# Substitutions in a nanobody modelled against a Chromatium okenii ProQ/FinO domain-containing protein

Target, the ProQ/FinO domain-containing protein (possibly a single domain): MDDLNDKPEAQPKRTPERELIELYPNCFNLKKPRPLKVGIRQDLLAAGHASKLVNSVMYGYCQRIAYLKAMRIGTARIDLQGQPAGEVTEAAAIIARDELALLRPVKSSKPKPPHRNPHPF

Starting nanobody, numbered sequentially along the chain: QVQLVESGGGLVQAEGSLRLSCLVSGDFSGALNAGWYRQAPGKQREFVARIFDDGSTNYADSVRGRFTISKDNSKKTLYLQMGSLQPEDTAVYYCRLLLDEFYWGQGTQVTVSS

The predicted pose of the binder on its target:
């Protein structure tokens, strides 16, 4: 058996959610996310991913502050291959703005509440 | 192919109570991350309450302490218990599910009479 301190550049163990995100690198970008195609969940299901896994990824990804900030009216949405696939509507932008207000306390200097969607990725 | 169906609306007197339900149907599975919004005539749709997949909650200031959001993941159902209702709570109430897009129900009318 190999000593973990000996040689290999072992990577942290990846969750199924992280593996799914990494399978579509032109679509998912955790640091600079772009709005996703309406119906992208159905595309992932059609590609054979389990519904529970897809829903877990969608919750985690679409709740990120960076994702919500990217949801500005008229911004292009992208498909699983990173190609343009529609635009952010005014309704979607308003909802994203309202969600951001829930996640960013305006006056508190106290630590934020624990991460509300603690995904392992 | 996810559908949301609200129920439990109706006419109620001021200071009364009402319980709304929202059933998530279709090919959905997993923990609910969902909420309630409302729209009064001539106004923009506004946030009411949200419950996250881990069970934590947030409320609009106007309803905090009067409304309680809850869920039952096994029944795929979201609830809103509304107490101390006032005429300004009159609106169509919509449930919303957060996934890759915001999925909406058709709405249920709540009318609070003085």
């Amino acid at each position: 058996m190999d000593d973990l301190n000996d040689k290999p550049e072992a990577q942290p163990k990846r969750t199924p959610e992280r593996e799914l995100i990494e399978l579509y690198p032109n679509c998912f970008n955790l640091k600079k996310p772009r709005p996703l195609k309406v119906g992208i969940r159905q595309d992932l299901l059609a590609a054979g991913h389990a519904s529970k896994l897809v829903n877990s990824v969608m919750y985690g990804y679409c709740q990120r502050i960076a994702y919500l900030k990217a949801m500005r009216i008229g911004t292009a949405r992208i498909d699983l291959q990173g190609q343009p696939a529609g635009e952010v509507t005014e309704a979607a932008a308003i909802i994203a703005r309202d969600e951001l207000a829930l996640l960013r306390p305006v006056k508190s200097s106290k630590p934020k509440p624990p991460h509300r969607n603690p995904h392992p990725f | 192919q996810v559908q949301l169906v609200e129920s439990g609306g109706g006419l109620v007197q001021a200071e009364g109570s009402l319980r709304l339900s929202c059933l998530v149907s279709g090919d959905f599975s997993g923990a609910l991350n969902a909420g309630w919004y409302r729209q009064a005539p001539g106004k923009q749709r506004e946030f009411v309450a949200r419950i996250f997949d881990d069970g934590s909650t947030n409320y609009a200031d106007s309803v905090r302490g009067r409304f309680t959001i809850s869920k039952d993941n096994s029944k795929k159902t979201l609830y809103l218990q509304m107490g101390s209702l006032q005429p300004e709570d009159t609106a169509v109430y919509y449930c919303r599910l957060l996934l890759d897009e915001f999925y909406w129900g058709q709405g249920t009318q709540v009318t609070v009479s003085s």

All structures and binding outcomes described here came from computation, and none was measured.

## 1. p.Phe52Glu + p.Leu98Met + p.Leu99His

The starting nanobody served as the reference. Its CDR2 Phe52 rested on target Leu103, while in CDR3, Leu98 met target Gln63 and Leu99 met target Arg41, Asn55 and Tyr59. Predicted binding was essentially unchanged, and the reference was kept. In a different pose, Glu52 had no stable partner, His99 retained only target Arg41, and Met98 reached target Met58, Tyr59 and Cys62, perhaps offsetting the losses.

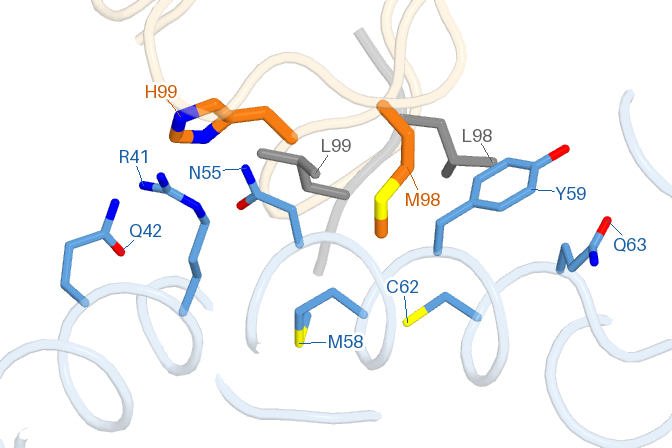
Substitutions p.Leu99His and p.Leu98Met near target Arg41, Met58 and Tyr59, with old side chains gray, new ones orange and target residues blue. Only one of the repeated predictions is pictured each time, with dashes for its possible hydrogen bonds; some don't hold up in repeat predictions, and the text doesn't count them.

## 2. p.Ser29Ala + p.Asp100Gly

Ser29 in CDR1 made a backbone hydrogen bond with target Asn55. Asp100 in CDR3 bonded to the backbone of target Ile40 and Arg41 and lay against Met58. The pair was predicted to diminish binding sharply. No reliable pose emerged, possibly because glycine could not replace the aspartate's anchoring bonds in this setting.

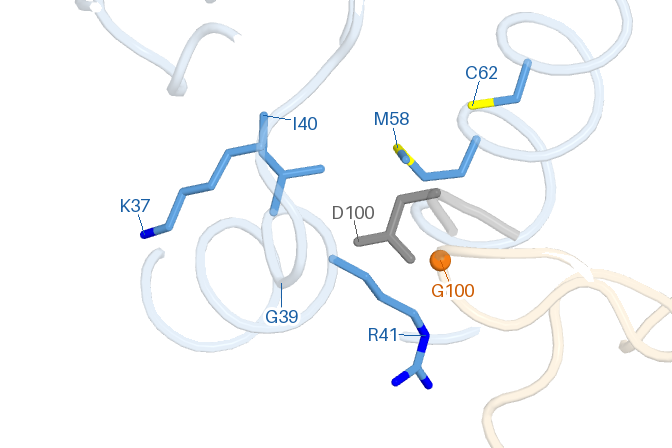
Substitution p.Asp100Gly beside target Ile40, Arg41 and Met58.

## 3. p.Ser29Ala + p.Glu101Asp

The Ser29 substitution was now paired with one at Glu101, which formed a salt bridge from CDR3 to target Arg77. Predicted binding was much weaker, and the placement became uncertain. The shorter aspartate may have fallen short of the arginine, although its effect could not be separated from that of Ala29.

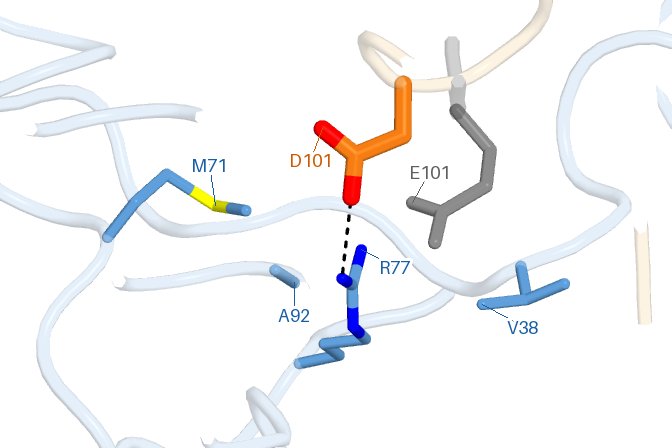
Substitution p.Glu101Asp with target Val38 and Arg77.

## 4. p.Ser29Glu + p.Leu32Asp + p.Asp100Val

Ser29 and Asp100 made the hydrogen bonds described above, and Leu32 in CDR1 grazed target Tyr59. Weaker binding was predicted. The complex could not be modelled reliably, but valine has no side-chain hydrogen-bonding group, and the added CDR1 charges may have been costly to bury.

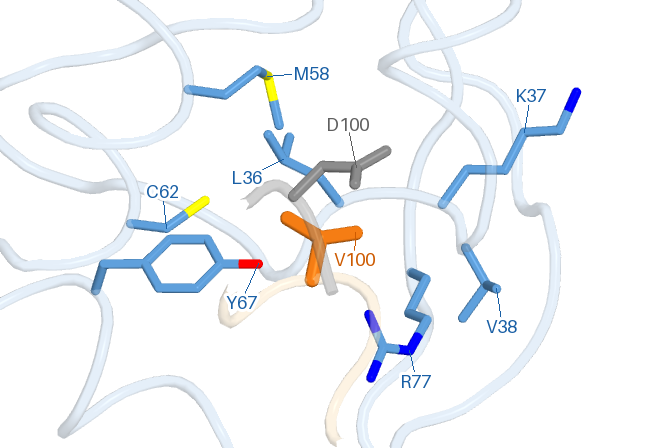
Substitution p.Asp100Val near target Val38, Met58 and Cys62.

## 5. p.Phe28Leu + p.Ser29Asn + p.Asn58Leu

In CDR1, Phe28 lay against target Asn55 and Tyr59, next to Ser29. Asn58 in CDR2 only brushed target Leu102. These substitutions were predicted to diminish binding. Loss of aromatic packing was a plausible cause, though no dependable pose was available to check it.

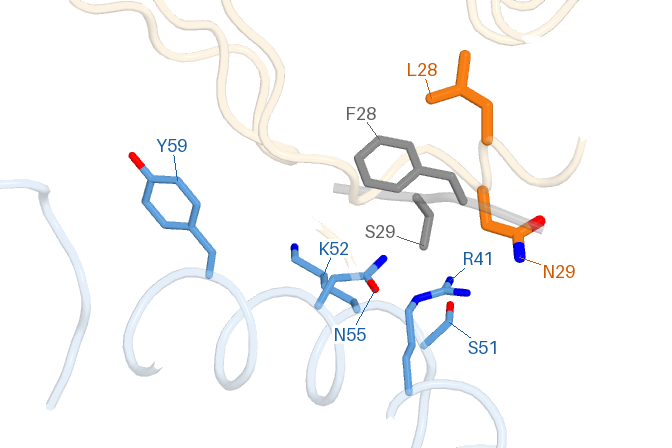
Substitutions p.Ser29Asn and p.Phe28Leu near target Asn55 and Tyr59.

## 6. p.Ala31Ile + p.Asn33Ile + p.Phe52Val + p.Asp54Thr

CDR1 residues Ala31 and Asn33 made backbone hydrogen bonds with target Tyr59, and Asn33 also bonded to target Gln63. In CDR2, Phe52 and Asp54 contacted target Leu103 and Arg116, respectively. Predicted binding was weaker, with no settled pose, so the starting design remained the reference. Isoleucine may have been too bulky or too nonpolar for these CDR1 sites.

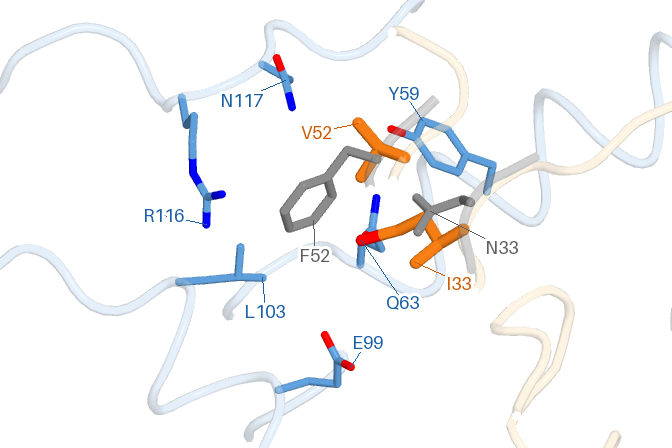
Substitutions p.Asn33Ile and p.Phe52Val near target Tyr59, Gln63 and Leu103.

## 7. p.Ser29Ala + p.Phe52Ile + p.Asp53Ser + p.Asp100Gly

The substitutions of step 2 were combined with changes to Phe52, on target Leu103, and Asp53, at the edge of target Tyr59. The set was predicted to boost binding and became the reference.

The pose shifted, and Ala29, Ile52 and Gly100 made only light contacts, while Ser53 had no stable partner. Binder Asn33 and framework Tyr37 gained hydrogen bonds to target Glu99 and Asp98, respectively, and binder Glu101 met target Val38. Bonds from binder Asp27 to target Ser51 and binder Arg50 to target Gln63 disappeared. The contrast with step 2 suggested that the CDR2 changes permitted a better seating against the acidic helix.

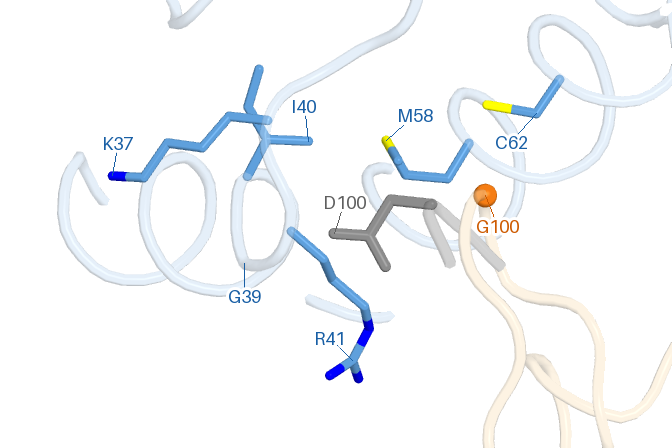
Substitution p.Asp100Gly with target Ile40, Met58 and Cys62.

## 8. p.Ser53Arg + p.Leu98Ser

In the new reference, Ser53 lacked a lasting contact and Leu98 lay against target Glu99. Predicted binding was stronger, and both substitutions were carried forward. Arg53 now rested on target Tyr59, whereas Ser98 had no stable partner. Arginine pairs well with aromatic rings, making it the likelier contributor, though it was not tested alone.

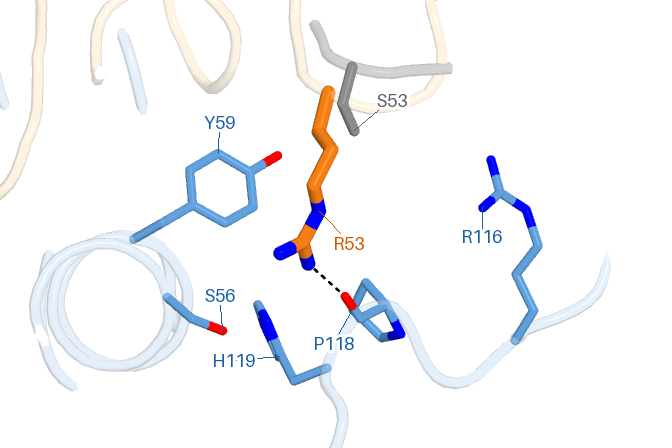
Substitution p.Ser53Arg near target Ser56 and Tyr59.

## 9. p.Arg50Asp + p.Gly100Asn

Arg50 in CDR2 formed a salt bridge with target Glu99 and contacted Leu102. Gly100 skimmed target Met58, Cys62 and Tyr67. Predicted binding fell steeply, and no trustworthy pose was found. The charge reversal probably turned attraction to target Glu99 into repulsion, and asparagine may have crowded the glycine's site.

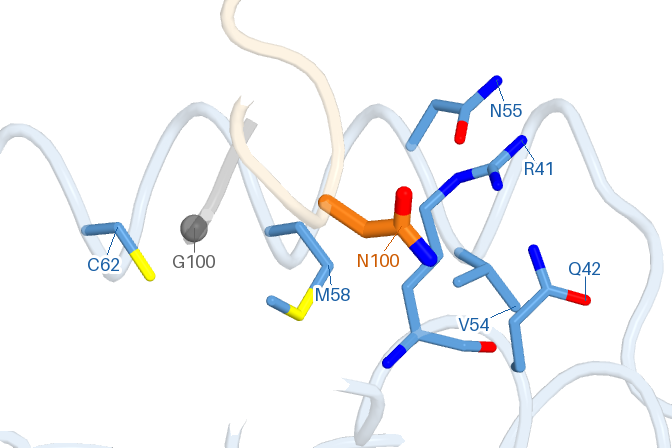
Substitution p.Gly100Asn near target Met58 and Cys62, with the variant overlaid on the reference pose.

## 10. p.Leu32Thr + p.Ser56Trp + p.Gly100Thr + p.Phe102Gly

Leu32 covered target Asn55 and Tyr59, and CDR3 Phe102 sat on target Ala92 and Ile95. Gly100 made light contacts, and CDR2 Ser56 had no regular partner. Much weaker binding was predicted. Thr32 kept only target Tyr59, Thr100 fitted loosely, and neither Trp56 nor Gly102 engaged. The pose moved, breaking the bond from binder Tyr37 to target Asp98. Reduced hydrophobic packing probably contributed.

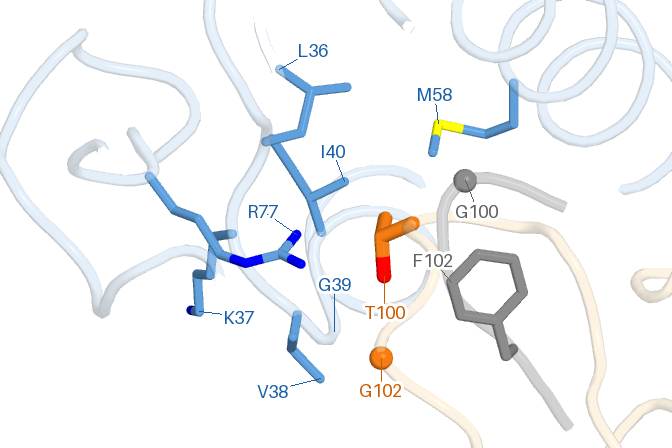
Substitutions p.Gly100Thr and p.Phe102Gly, with target Val38, Ile40 and Met58.

## 11. p.Asn33Leu + p.Arg50His + p.Arg53Met + p.Leu99Trp

Asn33 bonded to target Gln63 and Glu99, Arg50 paired with that same glutamate, and Arg53 lay on target Tyr59. Leu99 nestled among target Arg41, Asn55, Met58 and Tyr59. The combination was predicted to diminish binding greatly. Its pose was unresolved, but leucine and the shorter, mostly neutral histidine were unlikely to preserve the polar links to target Glu99.

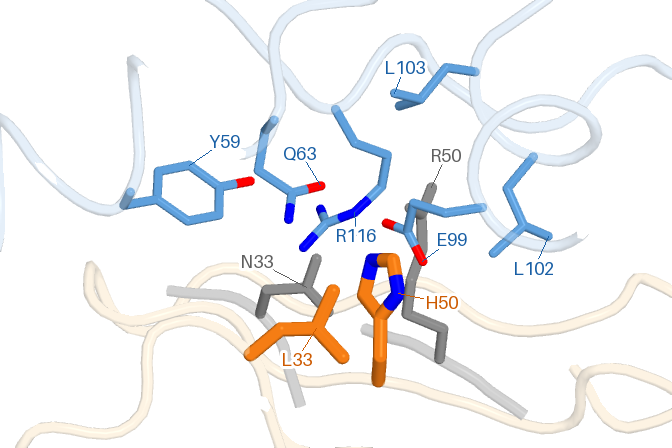
Substitutions p.Arg50His and p.Asn33Leu near target Gln63, Glu99 and Leu102.

## 12. p.Asp27Leu + p.Leu32Tyr + p.Gly100Glu + p.Phe102Leu

Asp27 in CDR1 formed a salt bridge with target Arg41 and a hydrogen bond with Asn55. Leu32, Gly100 and Phe102 were placed as before step 10. Predicted binding was far weaker.

Leu27 lost both polar interactions, Tyr32 only grazed target Tyr59, and Leu102 kept target Ile95 but not Ala92. Binder Asn33 switched its bond from target Glu99 to Tyr59. Glu100 gained packing on target Ile40 and Met58 and a backbone hydrogen bond with Arg77, apparently too little to compensate.

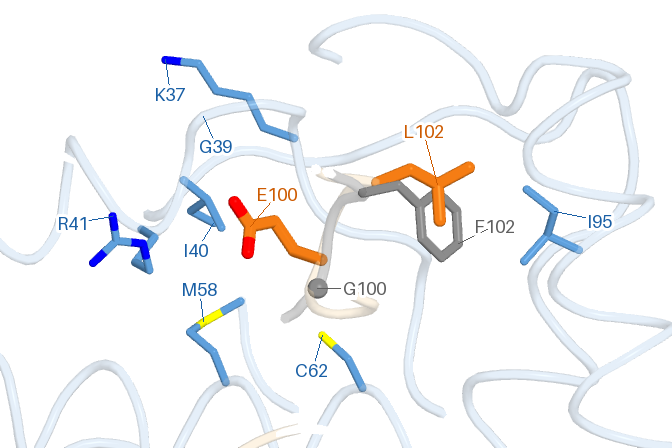
Substitutions p.Gly100Glu and p.Phe102Leu near target Ile40, Met58 and Ile95.

## 13. p.Asp27Arg + p.Arg50Val

Asp27 and Arg50 formed salt bridges with target Arg41 and Glu99, respectively. Replacing them was predicted to diminish binding severely, and left the pose uncertain. Arg27 would have faced a like charge and Val50 offered none, so both bridges were presumably lost.

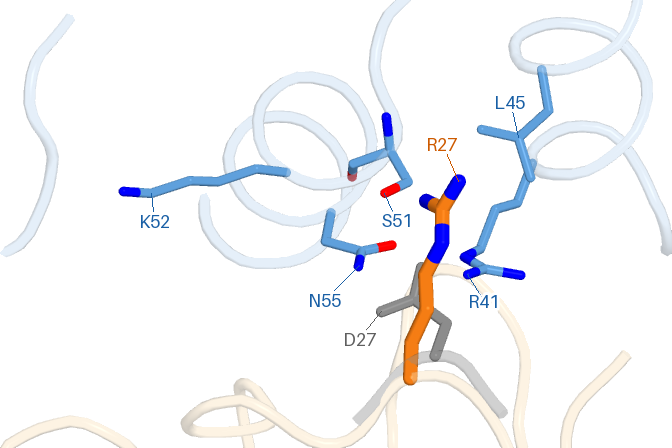
Substitution p.Asp27Arg near target Arg41 and Asn55, with the variant superposed on the reference pose.

## 14. p.Leu32Ser + p.Asp54Thr + p.Asn58Ser + p.Leu99Tyr

Leu32 and Leu99 shared the surface around target Asn55 and Tyr59. Asn58 contacted target Leu102, and Asp54 had no persistent partner. Predicted binding was markedly weaker, without a credible pose. Serine may have left a gap on the shared surface, while tyrosine may have overfilled it.

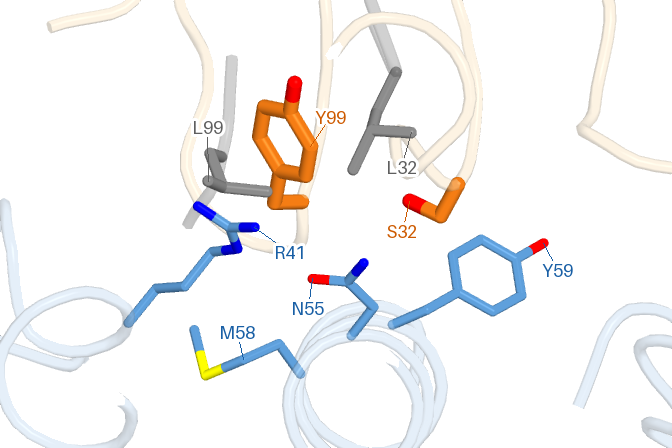
Substitutions p.Leu99Tyr and p.Leu32Ser near target Asn55, Met58 and Tyr59.

## 15. p.Arg53Asp + p.Asp54Glu + p.Arg96Asp + p.Phe102Tyr

Arg53 lay on target Tyr59, Asp54 was unengaged, CDR3 Arg96 formed a salt bridge with target Glu99, and Phe102 covered target Ala92 and Ile95. Weaker binding was predicted, so the step 8 design remained the reference.

Asp53 and Asp96 made only marginal contacts, and Glu54 none that lasted. In the shifted pose, binder Arg50 also lost its bridge to target Glu99. Tyr102 preserved the ring's packing and, like binder Ser98, gained a hydrogen bond to that glutamate. The lost charge pairing probably outweighed these gains.

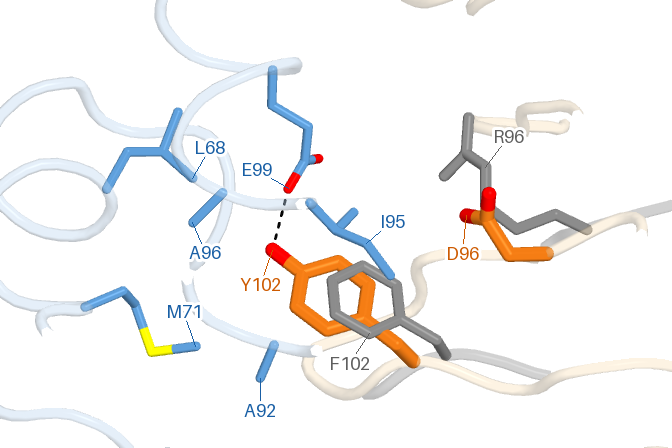
Substitutions p.Phe102Tyr and p.Arg96Asp near target Ala92, Ile95 and Glu99.

## 16. p.Ser98Leu + p.Glu101Asp + p.Tyr103Trp

In CDR3, Ser98 had no stable partner, Glu101 bonded to the backbone of target Gly39, and Tyr103 brushed target Arg41. Predicted binding was much stronger, and this design became the reference.

The restored Leu98 lay against target Ile95 and Glu99. Asp101 kept the backbone bond and contacted target Val38, and binder Phe102 extended onto target Ala91. Trp103 had no lasting contact. Closer CDR3 packing was the likely explanation, although no substitution was isolated. Unlike in step 3, Asp101 had no salt bridge to forfeit.

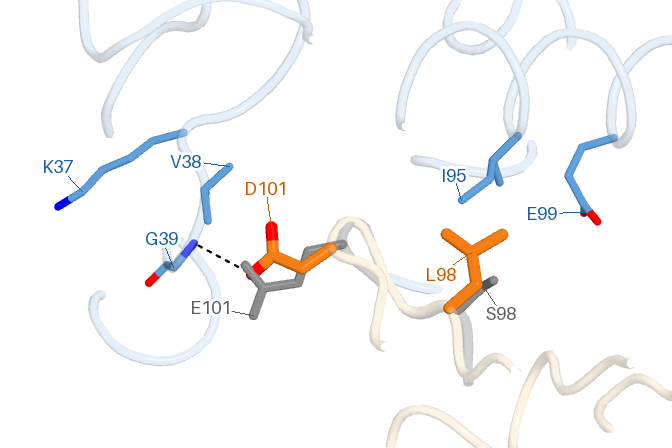
Substitutions p.Glu101Asp and p.Ser98Leu with target Val38, Gly39, Ile95 and Glu99.

## 17. p.Arg53Val + p.Asp101Tyr

Arg53 rested on target Tyr59, and Asp101 held the target loop at Val38 and Gly39. The pair was predicted to diminish binding substantially. Val53 scarcely reached the tyrosine, and Tyr101 contacted target Gly39 without the hydrogen bond. Target Ile95 also exchanged binder Leu98 for Tyr37. Reach at position 53 and a compact acceptor at 101 may both have mattered.

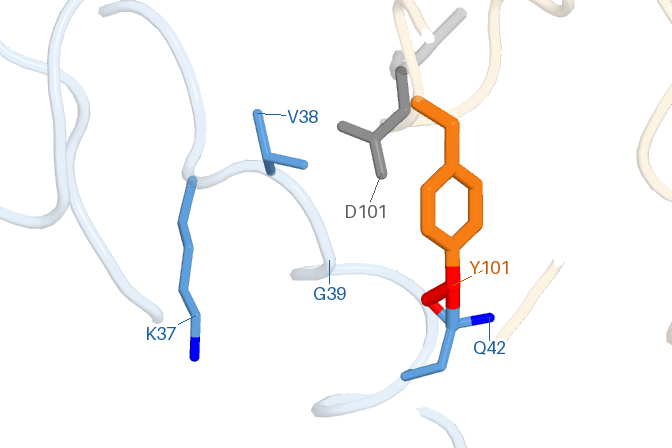
Substitution p.Asp101Tyr beside target Val38 and Gly39.

## 18. p.Asp27Gln + p.Ile52Trp + p.Leu99Tyr

Asp27 paired with target Arg41, Ile52 skimmed target Tyr59, and Leu99 sat among target Asn55, Met58 and Tyr59. Predicted binding dropped sharply, and the nanobody could not be placed reliably. Glutamine removed the charge needed for the bridge, and the larger rings may have crowded target Tyr59.

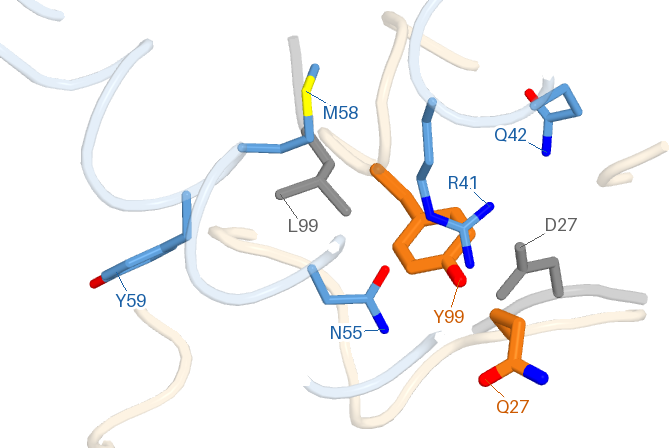
Substitutions p.Leu99Tyr and p.Asp27Gln near target Arg41, Asn55 and Tyr59, with the variant overlaid on the reference pose.

## 19. p.Leu99Val + p.Gly100Leu + p.Asp101Trp

This CDR3 stretch ran from Leu99, on the target helix bearing Tyr59, through Gly100, close to target Met58 and Cys62, to Asp101 at target Gly39. Far weaker binding was predicted, and the reference was retained. No convincing pose formed. Valine may have packed less fully, while the bulkier neighbours may have disrupted the turn.

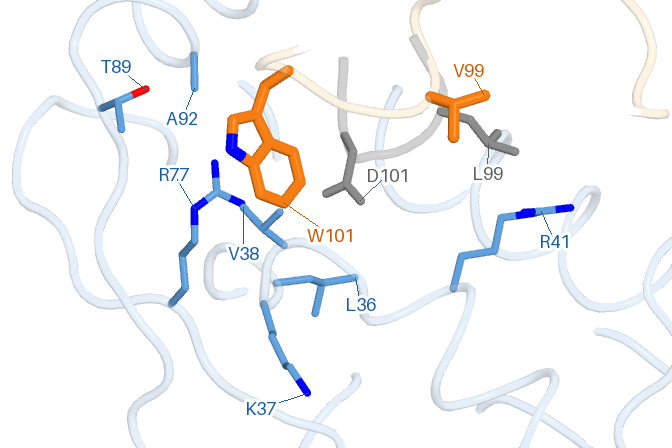
Substitutions p.Asp101Trp and p.Leu99Val near target Val38 and Arg41, with the variant superposed on the reference pose.

## Final design and target preferences

The best design overall came from step 16: QVQLVESGGGLVQAEGSLRLSCLVSGDFAGALNAGWYRQAPGKQREFVARIIRDGSTNYADSVRGRFTISKDNSKKTLYLQMGSLQPEDTAVYYCRLLLGDFWWGQGTQVTVSS

It carried p.Ser29Ala + p.Phe52Ile + p.Asp53Arg + p.Asp100Gly + p.Glu101Asp + p.Tyr103Trp. Its predicted binding was much stronger than that of the starting nanobody, and its interface was modelled with confidence.

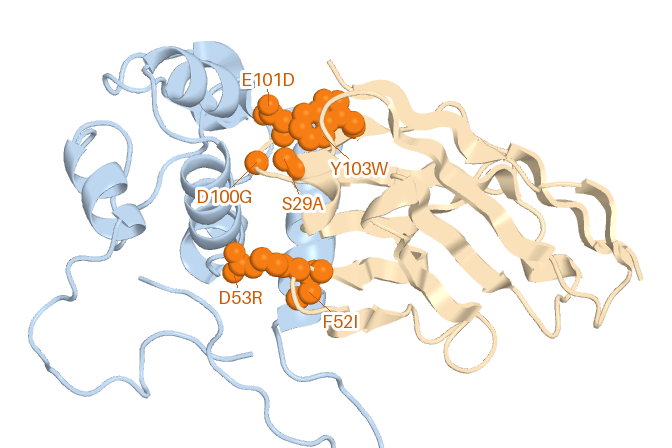
The final complex, with the target pale blue, the binder pale orange and side chains differing from the start as orange spheres.

The predictions favored complementary charges and hydrogen bonds at the helix carrying target Asp98 and Glu99. Binder Arg50, Arg96 and Asn33 converged on the glutamate, and Tyr37 bonded to the aspartate. Elsewhere, target Arg41 favored an acidic partner at binder position 27, and the backbone of target Gly39 suited an acceptor such as binder Asp101.

Packing surrounded these polar anchors. Binder Leu32, Leu99 and the long Arg53 covered the surface around target Tyr59. Binder Leu98, Trp104 and an aromatic ring at 102 covered target Ile95, while binder Phe47 and Asn58 met target Leu102. Glycine at binder position 100 was favored, but only alongside the CDR2 changes.

The predictions disfavored designs that removed or reversed the paired charges, put large rings at binder positions 99 or 101, shrank Leu32 or Phe102, or enlarged Gly100 in the final pose. Because substitutions always came in groups, these preferences remained inferences for any single position.